Target, a DUF4402 domain-containing protein from Erythrobacteraceae: MPIKPLHWCGITLALASLSAPAVAAPGDTTQESGVASATVADPITIQRVSDLRFGRFASPGTASTITVNVDGSFSAAGDVASSTNMAQPASGRGPAQFTVEQAGNRGGTVFIPGNITITSGANSMLINSITARLVVISGFGRNRVYRLDLGGTLRVNANQAPGSYLGDFDVTVIYN

Starting design, an 80-residue minibinder: MKKYELYKKYKDYGILYALIEIYKDEDGKYNINLEQHTSGENPPLLAILDLPKDPFDSPEEALEYVKEQFPDAEIKEIEN

This is the structural model for those sequences.
Amino acid sequence: MPIKPLHWCGITLALASLSAPAVAAPGDTTQESGVASATVADPITIQRVSDLRFGRFASPGTASTITVNVDGSFSAAGDVASSTNMAQPASGRGPAQFTVEQAGNRGGTVFIPGNITITSGANSMLINSITARLVVISGFGRNRVYRLDLGGTLRVNANQAPGSYLGDFDVTVIYN
Amino acid sequence: MKKYELYKKYKDYGILYALIEIYKDEDGKYNINLEQHTSGENPPLLAILDLPKDPFDSPEEALEYVKEQFPDAEIKEIEN
């Protein structure tokens, strides 16, 4: 009650409306809320569709090459060429193929190995002269999908030991 | 549709490394298809372009974007 007689004396109308919220006392605090925010960019993803495949051939008497092109064609040079027509596994020959999805508008750089080694036990062969093709296959105007094809040249040593040769390699995207 | 070849300088000659198609979409805007090829002895590098917010109003604007993305390229228009 302290000021009942004075409440109606204008102080009630003026003070009641103004006194409490307008002025902070010494030692009071003022507080505001902030917003923390972060943006996670849409990813570029890579999925392997097919291996890089040089097919079946006979061990050559001299150093030879087999080239697989990004368009699926192949060629051979040296003694190995006389045996590239032998029966092939069902997968045959062909480029490595990947699907690349760009889920947003952010791009990047695709890094591909300069060479690949394939092995069978203690024996090895080099794949070099790596070629690549990256082409848009869908998603025009937003969320693009690409086909990435990798070809290369297999270096077959003279008297290459028979066996099934395999090797791993990485394809890496670094965002812009 | 217009098609372009992009060449990079290597010693005394150019190496073809990309094909560009600038095409008109169903909304009358222009877009860019890119096909890149590597042809060097170094590890191959390929670009996934930053996509613009909006498609282009003209093929000339799309071509200028290509020039900005590939400032060192020699660009040759080709027939379909």

The site consists of target strands and their neighbouring loops. Binder strand 3 pairs through its backbone with the target's Ala132 and Leu134, while strand 4 pairs with Gly108 and Val110. The binder loop that follows runs past the target's Asn105 and Arg144. All structures and outcomes here are computed predictions, and none comes from an assay.

## Trial 1: Pro43→Trp and Ile48→Met

The binder's Pro43 grazes the target's Ile112 and Gly114, while Ile48, on strand 4, nestles among target residues Ile44, Gln102, Gly107, Val110 and Tyr146. The variant scores level with the start, which remains the working design. Trp43 finds the target's Phe111, and Met48 retains Gly107 and Tyr146 but trades its other neighbours for Val100 and Gly108, so gains and losses may cancel.

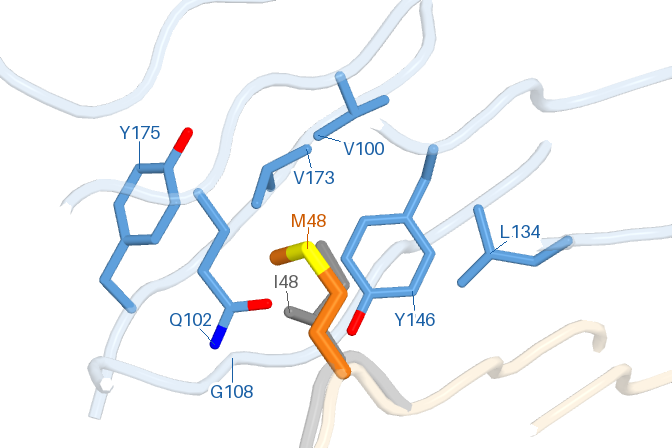
Ile48→Met near target Val100, Gln102 and Tyr146, with the old side chain gray, the new one orange and target residues blue. In every panel, a dashed line is a polar contact in that particular model; the text counts only contacts that most of the models share.

## Trial 2: Glu5→Lys

Glu5, on binder strand 1, has no stable contact with the target. Reversing its charge gives a far better predicted binder, which becomes the working design. Lys5 makes no stable contact either, so the interface does not explain the gain. An effect on the binder's own fold is possible.

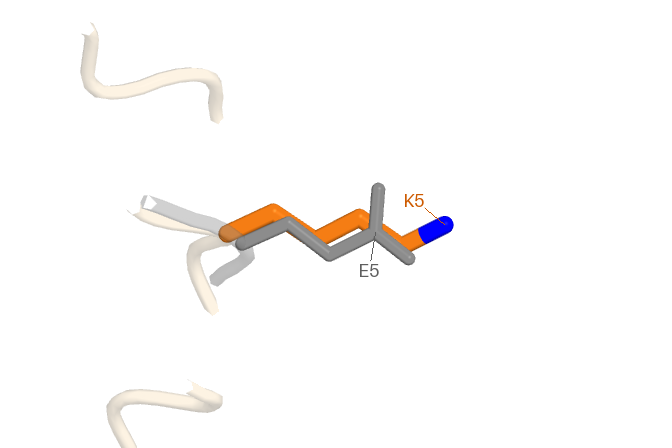
Glu5→Lys, with no target residue close enough to draw.

## Trial 3: Glu35→Arg

The binder's Glu35, on strand 3, lies against the target's Arg133 and Val135. The variant scores far below the working design and is dropped. Arg35 holds neither contact, the binder shifts, and backbone hydrogen bonds to the target's Leu134 and Arg144 disappear. Repulsion from Arg133 is a plausible cause.

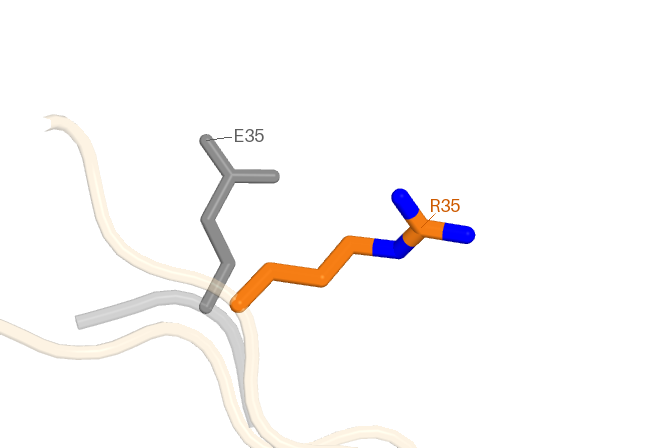
Glu35→Arg, with the old binder laid onto the new pose and no target residue close enough to draw.

## Trial 4: Pro43→Asn and Leu49→Ala

In the working design, Pro43 rests against the target's Ile112 and Ile130, and Leu49 hydrogen-bonds through its backbone to the target's Gln102. This pair makes a poorer predicted binder and is not kept. Asn43 exchanges nonpolar contact for a hydrogen bond to the target's Gly114 backbone, while Ala49 preserves its bond. Lost hydrophobic surface at either position could be responsible.

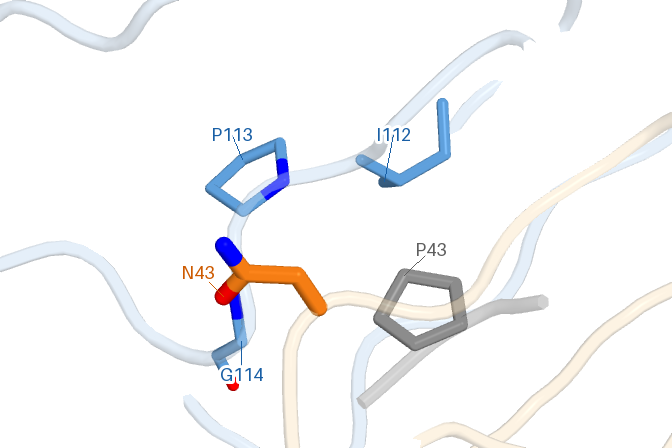
Pro43→Asn near target Ile112, Pro113 and Gly114, with the old binder laid onto the new pose.

## Trial 5: Ile32→Gln and Pro43→Ile

Ile32, on binder strand 3, offers a backbone hydrogen bond to the target's Arg144, and Pro43 touches the target's Ile112 and Ile130. The result is a tie, so the working design stands. Gln32 makes the same backbone bond, and Ile43 moves to the target's Phe111, perhaps substituting one nonpolar contact for another.

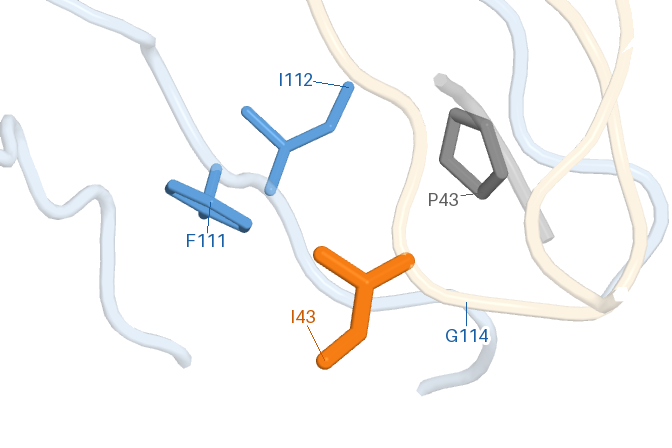
Pro43→Ile near target Phe111, Ile112 and Gly114, with the old binder laid onto the new pose.

## Trial 6: Gly40→Phe

Gly40, in the binder loop between strands 3 and 4, only brushes the target's Ser129 and Ile130. The replacement scores below the working design and is set aside. Phe40 merely skims Ile130, and the binder's Leu46 loses side-chain contact with the target's Val110. The ring probably costs loop flexibility without finding a pocket.

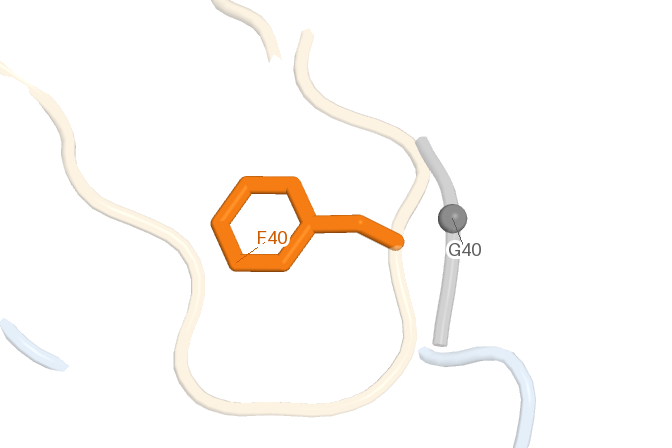
Gly40→Phe, with no target residue close enough to draw.

## Trial 7: Leu51→Glu

The binder's Leu51 touches the target's Gln102, Asn105, Arg142 and Arg144 and pairs with the Asn105 backbone. Glutamate yields a better predicted binder and joins the working design. Glu51 retains only the backbone bond, but the binder's Leu34 gains one with the target's Val136, extending the strand pairing. An acid may suit these arginine-rich surroundings, although Glu51 shows no salt bridge.

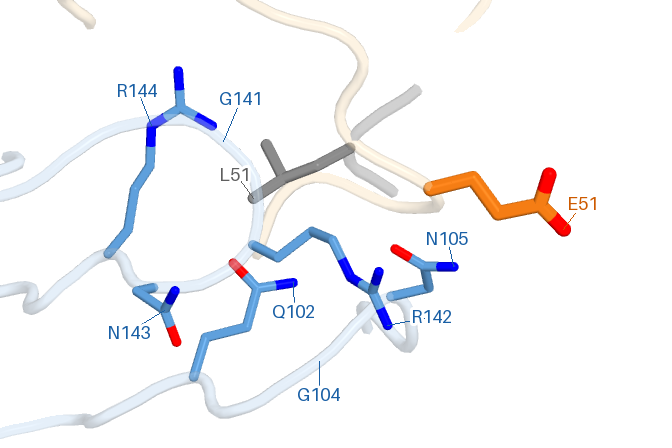
Leu51→Glu near target Asn105, Arg142 and Arg144.

## Trial 8: Pro52→Thr

The next binder loop residue, Pro52, sits against the target's Asn105, Gly141 and Arg142. With threonine the design is a far poorer predicted binder, so proline stays. Thr52 reaches only Asn105, and strand 3 loses its backbone bonds to the target's Val136 and Arg144. Proline's rigid ring likely shapes the loop to fit here.

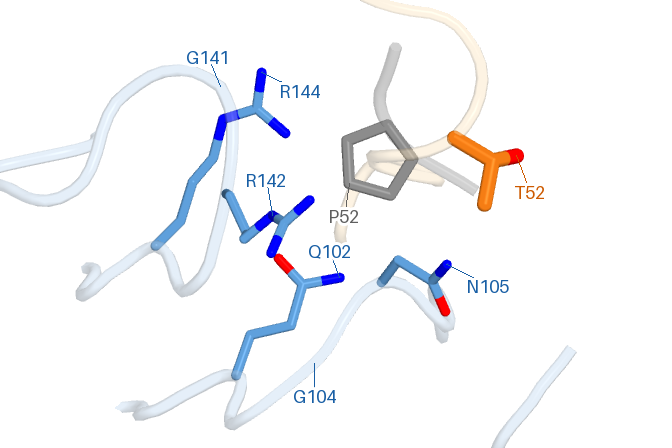
Pro52→Thr near target Asn105, Gly141 and Arg142.

## Trial 9: Leu49→Met

The binder's Leu49 now bonds through its backbone to the target's Gln102 and Tyr146 and leans on Arg144. The variant scores about the same and is not adopted. Met49 keeps only the Gln102 bond, but new contacts elsewhere, including binder Tyr13 with target Phe111, may compensate.

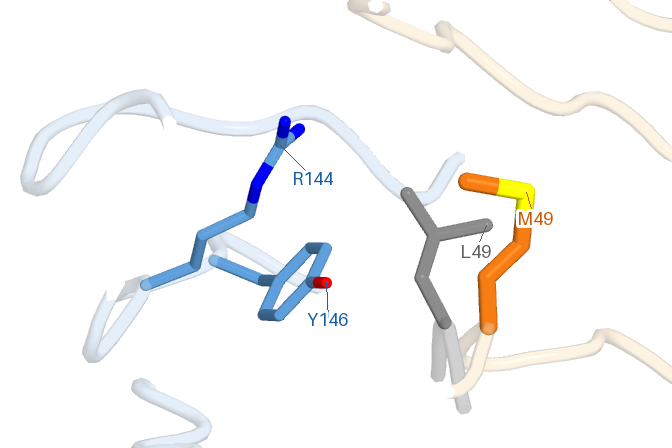
Leu49→Met near target Arg144 and Tyr146.

## Trial 10: Pro44→Ile and Leu49→Phe

The binder's Pro44, just before strand 4, touches the target's Ile112, while Leu49 meets the target's Gln102, Tyr146 and Arg144. Together the replacements score far below the working design and are discarded. The new isoleucine pairs with the Ile112 backbone and touches Ile130, but Phe49 keeps only the Gln102 bond, and strand 3 loses its bonds to the target's Val136 and Arg144. Either replacement could be the cause.

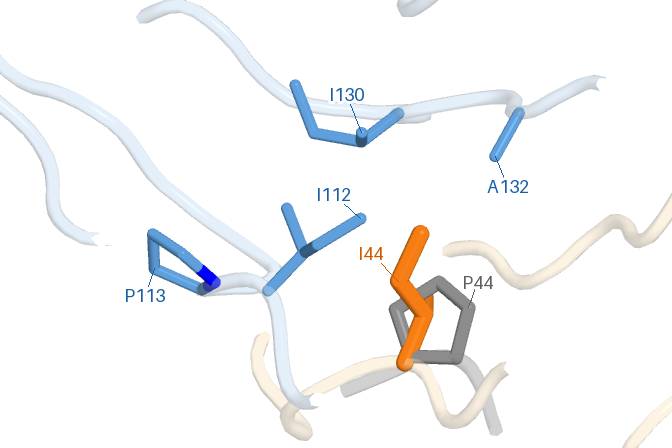
Pro44→Ile near target Ile112, Pro113, Ile130 and Ala132.

## Trial 11: Pro52→Tyr

An aromatic ring replaces the binder proline that lies against the target's Asn105, Gly141 and Arg142. This makes a poorer predicted binder, and the working design is unchanged. Tyr52 touches Gly141 and Arg144 instead, while the binder's Pro55 leaves the target's Phe140. Extra bulk apparently cannot make up for proline's shape.

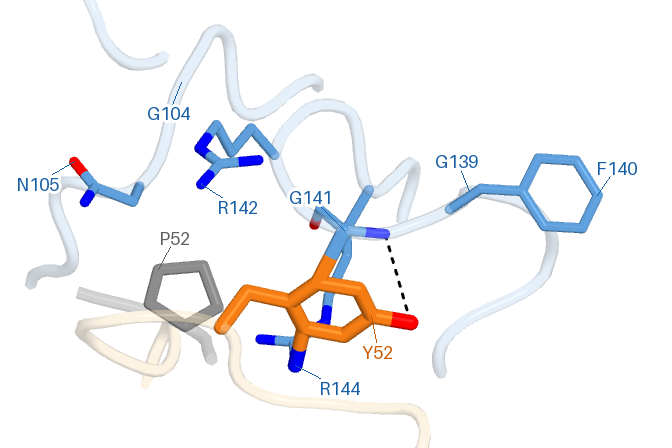
Pro52→Tyr near target Asn105, Gly141, Arg142 and Arg144.

## Trial 12: Leu34→Ile and Ile48→Val

The binder's Leu34 pairs with the target's Val136 backbone. Ile48 pairs with the target's Gly108 and is surrounded by its Ile44, Val100, Gln102, Gly107, Val110 and Tyr146. The variant scores above the working design, and both replacements are carried forward. The backbone bonds persist, though the smaller Val48 no longer reaches Val100 or Val110. Beta-branched residues favor strands, which may help at position 34, but the two effects cannot be separated.

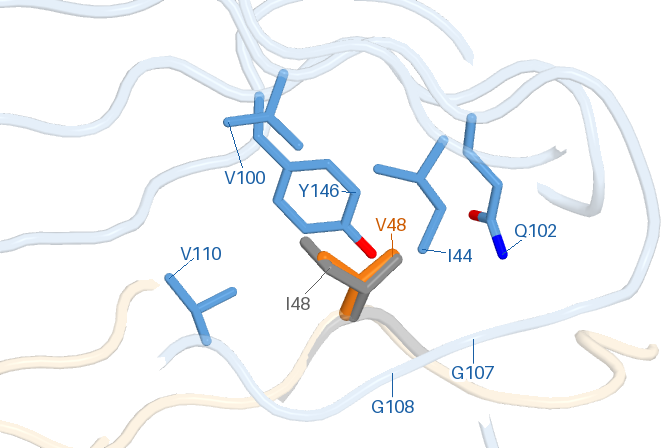
Ile48→Val near target Ile44, Gln102, Gly107 and Tyr146.

## Trial 13: Gln36→Val

Gln36, on binder strand 3, both pairs with and rests against the target's Leu134. Valine gives a far poorer predicted binder and is rejected. Val36 keeps the backbone bond but loses the side-chain contact, and the binder's Ile34 unpairs from the target's Val136. Glutamine's reach seems to matter more here than strand preference.

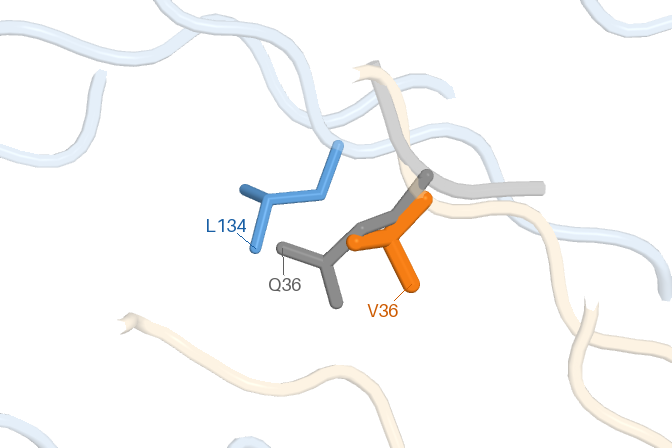
Gln36→Val beside target Leu134.

## Trial 14: Asn33→Ala

Asn33, also on binder strand 3, makes only glancing contact with the target's Val136. The alanine variant scores far below the working design, which keeps asparagine. Ala33 has no stable contact, and its neighbours lose their backbone bonds to the target's Arg144 and Val136. Asn33 may help position the strand, since its own contact hardly explains the drop.

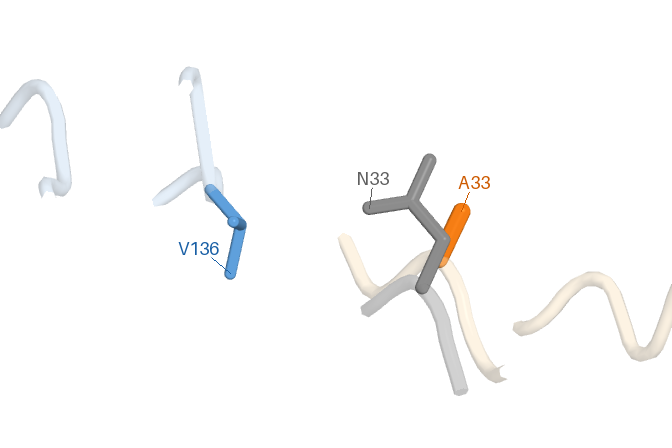
Asn33→Ala beside target Val136.

## Trial 15: Pro52→Ala

This time a methyl side chain replaces the binder ring that meets the target's Asn105, Gly141 and Arg142. The design is a far poorer predicted binder and goes no further. Ala52 touches only Gly141. Small, polar and aromatic substitutes all lose ground, which suggests that proline's own geometry matters.

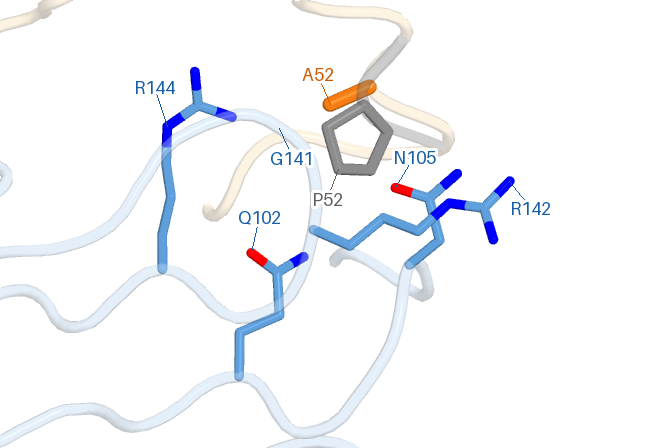
Pro52→Ala near target Asn105, Gly141 and Arg142.

## Trial 16: Asn31→Asp and Leu49→Phe

Asn31, on binder strand 3, lies against the target's Phe140, and Leu49 bonds through its backbone to the target's Gln102 and Tyr146. The pair scores far below the working design and is dropped. Asp31 largely withdraws from Phe140, Phe49 keeps its bonds, and the binder's Ile32 loses its bond to the target's Arg144. Phe49 is suspect because it also features in trial 10, but it is never tested alone.

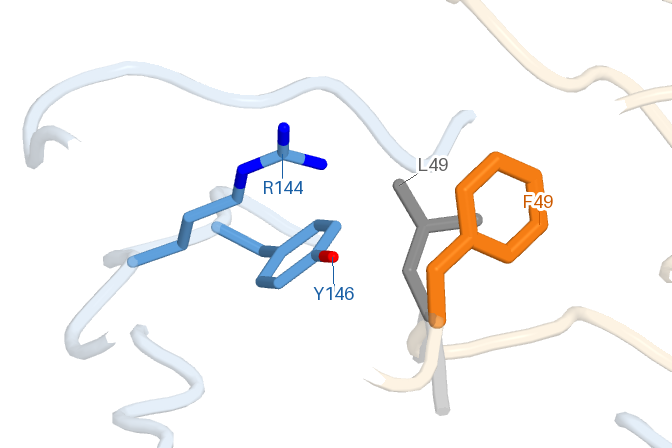
Leu49→Phe near target Arg144 and Tyr146.

## Trial 17: Pro44→Tyr

The binder's Pro44 now pairs with the target's Ile112 backbone and tucks against Ile112, Ile130, Thr131 and Ala132. Tyrosine makes a poorer predicted binder and is not kept. Tyr44 gives up all of these for the target's Phe111, which the binder's Tyr13 no longer touches. The compact proline probably fits this niche better.

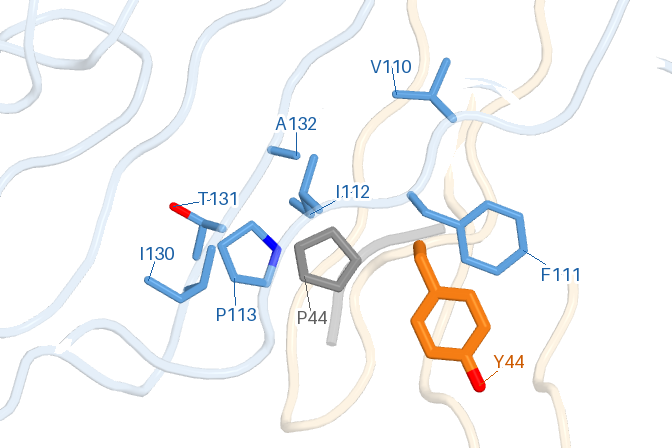
Pro44→Tyr near target Phe111, Ile112, Ile130 and Ala132.

## What this target wants

The best design comes from trial 12 and carries Glu5→Lys, Leu34→Ile, Ile48→Val and Leu51→Glu. It is a far better predicted binder than the start, with a confidently modelled interface.

Final design: MKKYKLYKKYKDYGILYALIEIYKDEDGKYNINIEQHTSGENPPLLAVLDEPKDPFDSPEEALEYVKEQFPDAEIKEIEN

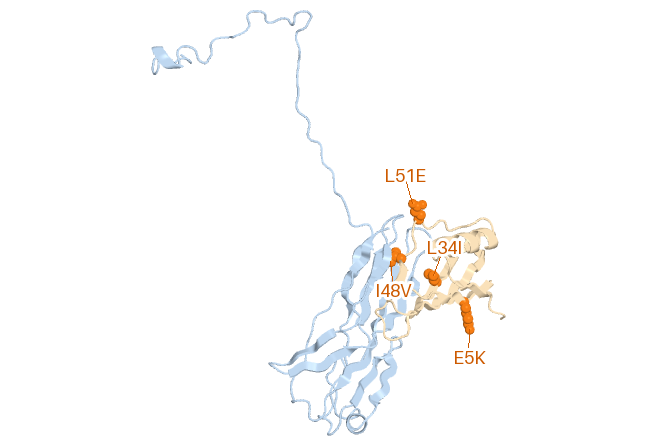
The final complex, with the target pale blue, the binder pale orange and the side chains that differ from the start as orange spheres.

The predictions favor backbone pairing along two target strands. Binder positions 34, 36 and 38 pair with the target's Val136, Leu134 and Ala132, and positions 44, 46 and 48 with its Ile112, Val110 and Gly108. Losing the Val136 pairing or the bond from binder position 32 to the target's Arg144 often accompanies a large drop.

For binder side chains, they favor glutamate at 35 facing the target's Arg133, glutamine at 36, asparagine at 33 and glycine at 40. Isoleucine at 34 and valine at 48 do well together. Proline is preferred at 44 and 52, glutamate at 51 near the target's arginines, and lysine at 5 for reasons the contacts leave open. Position 49 accepts leucine or methionine, and 43 appears to tolerate other nonpolar residues.

The predictions argue against arginine at 35, valine at 36, alanine at 33, aromatic rings at 40 and 44, and replacing Pro52. Phenylalanine at 49 also looks risky, though that evidence comes only from paired replacements.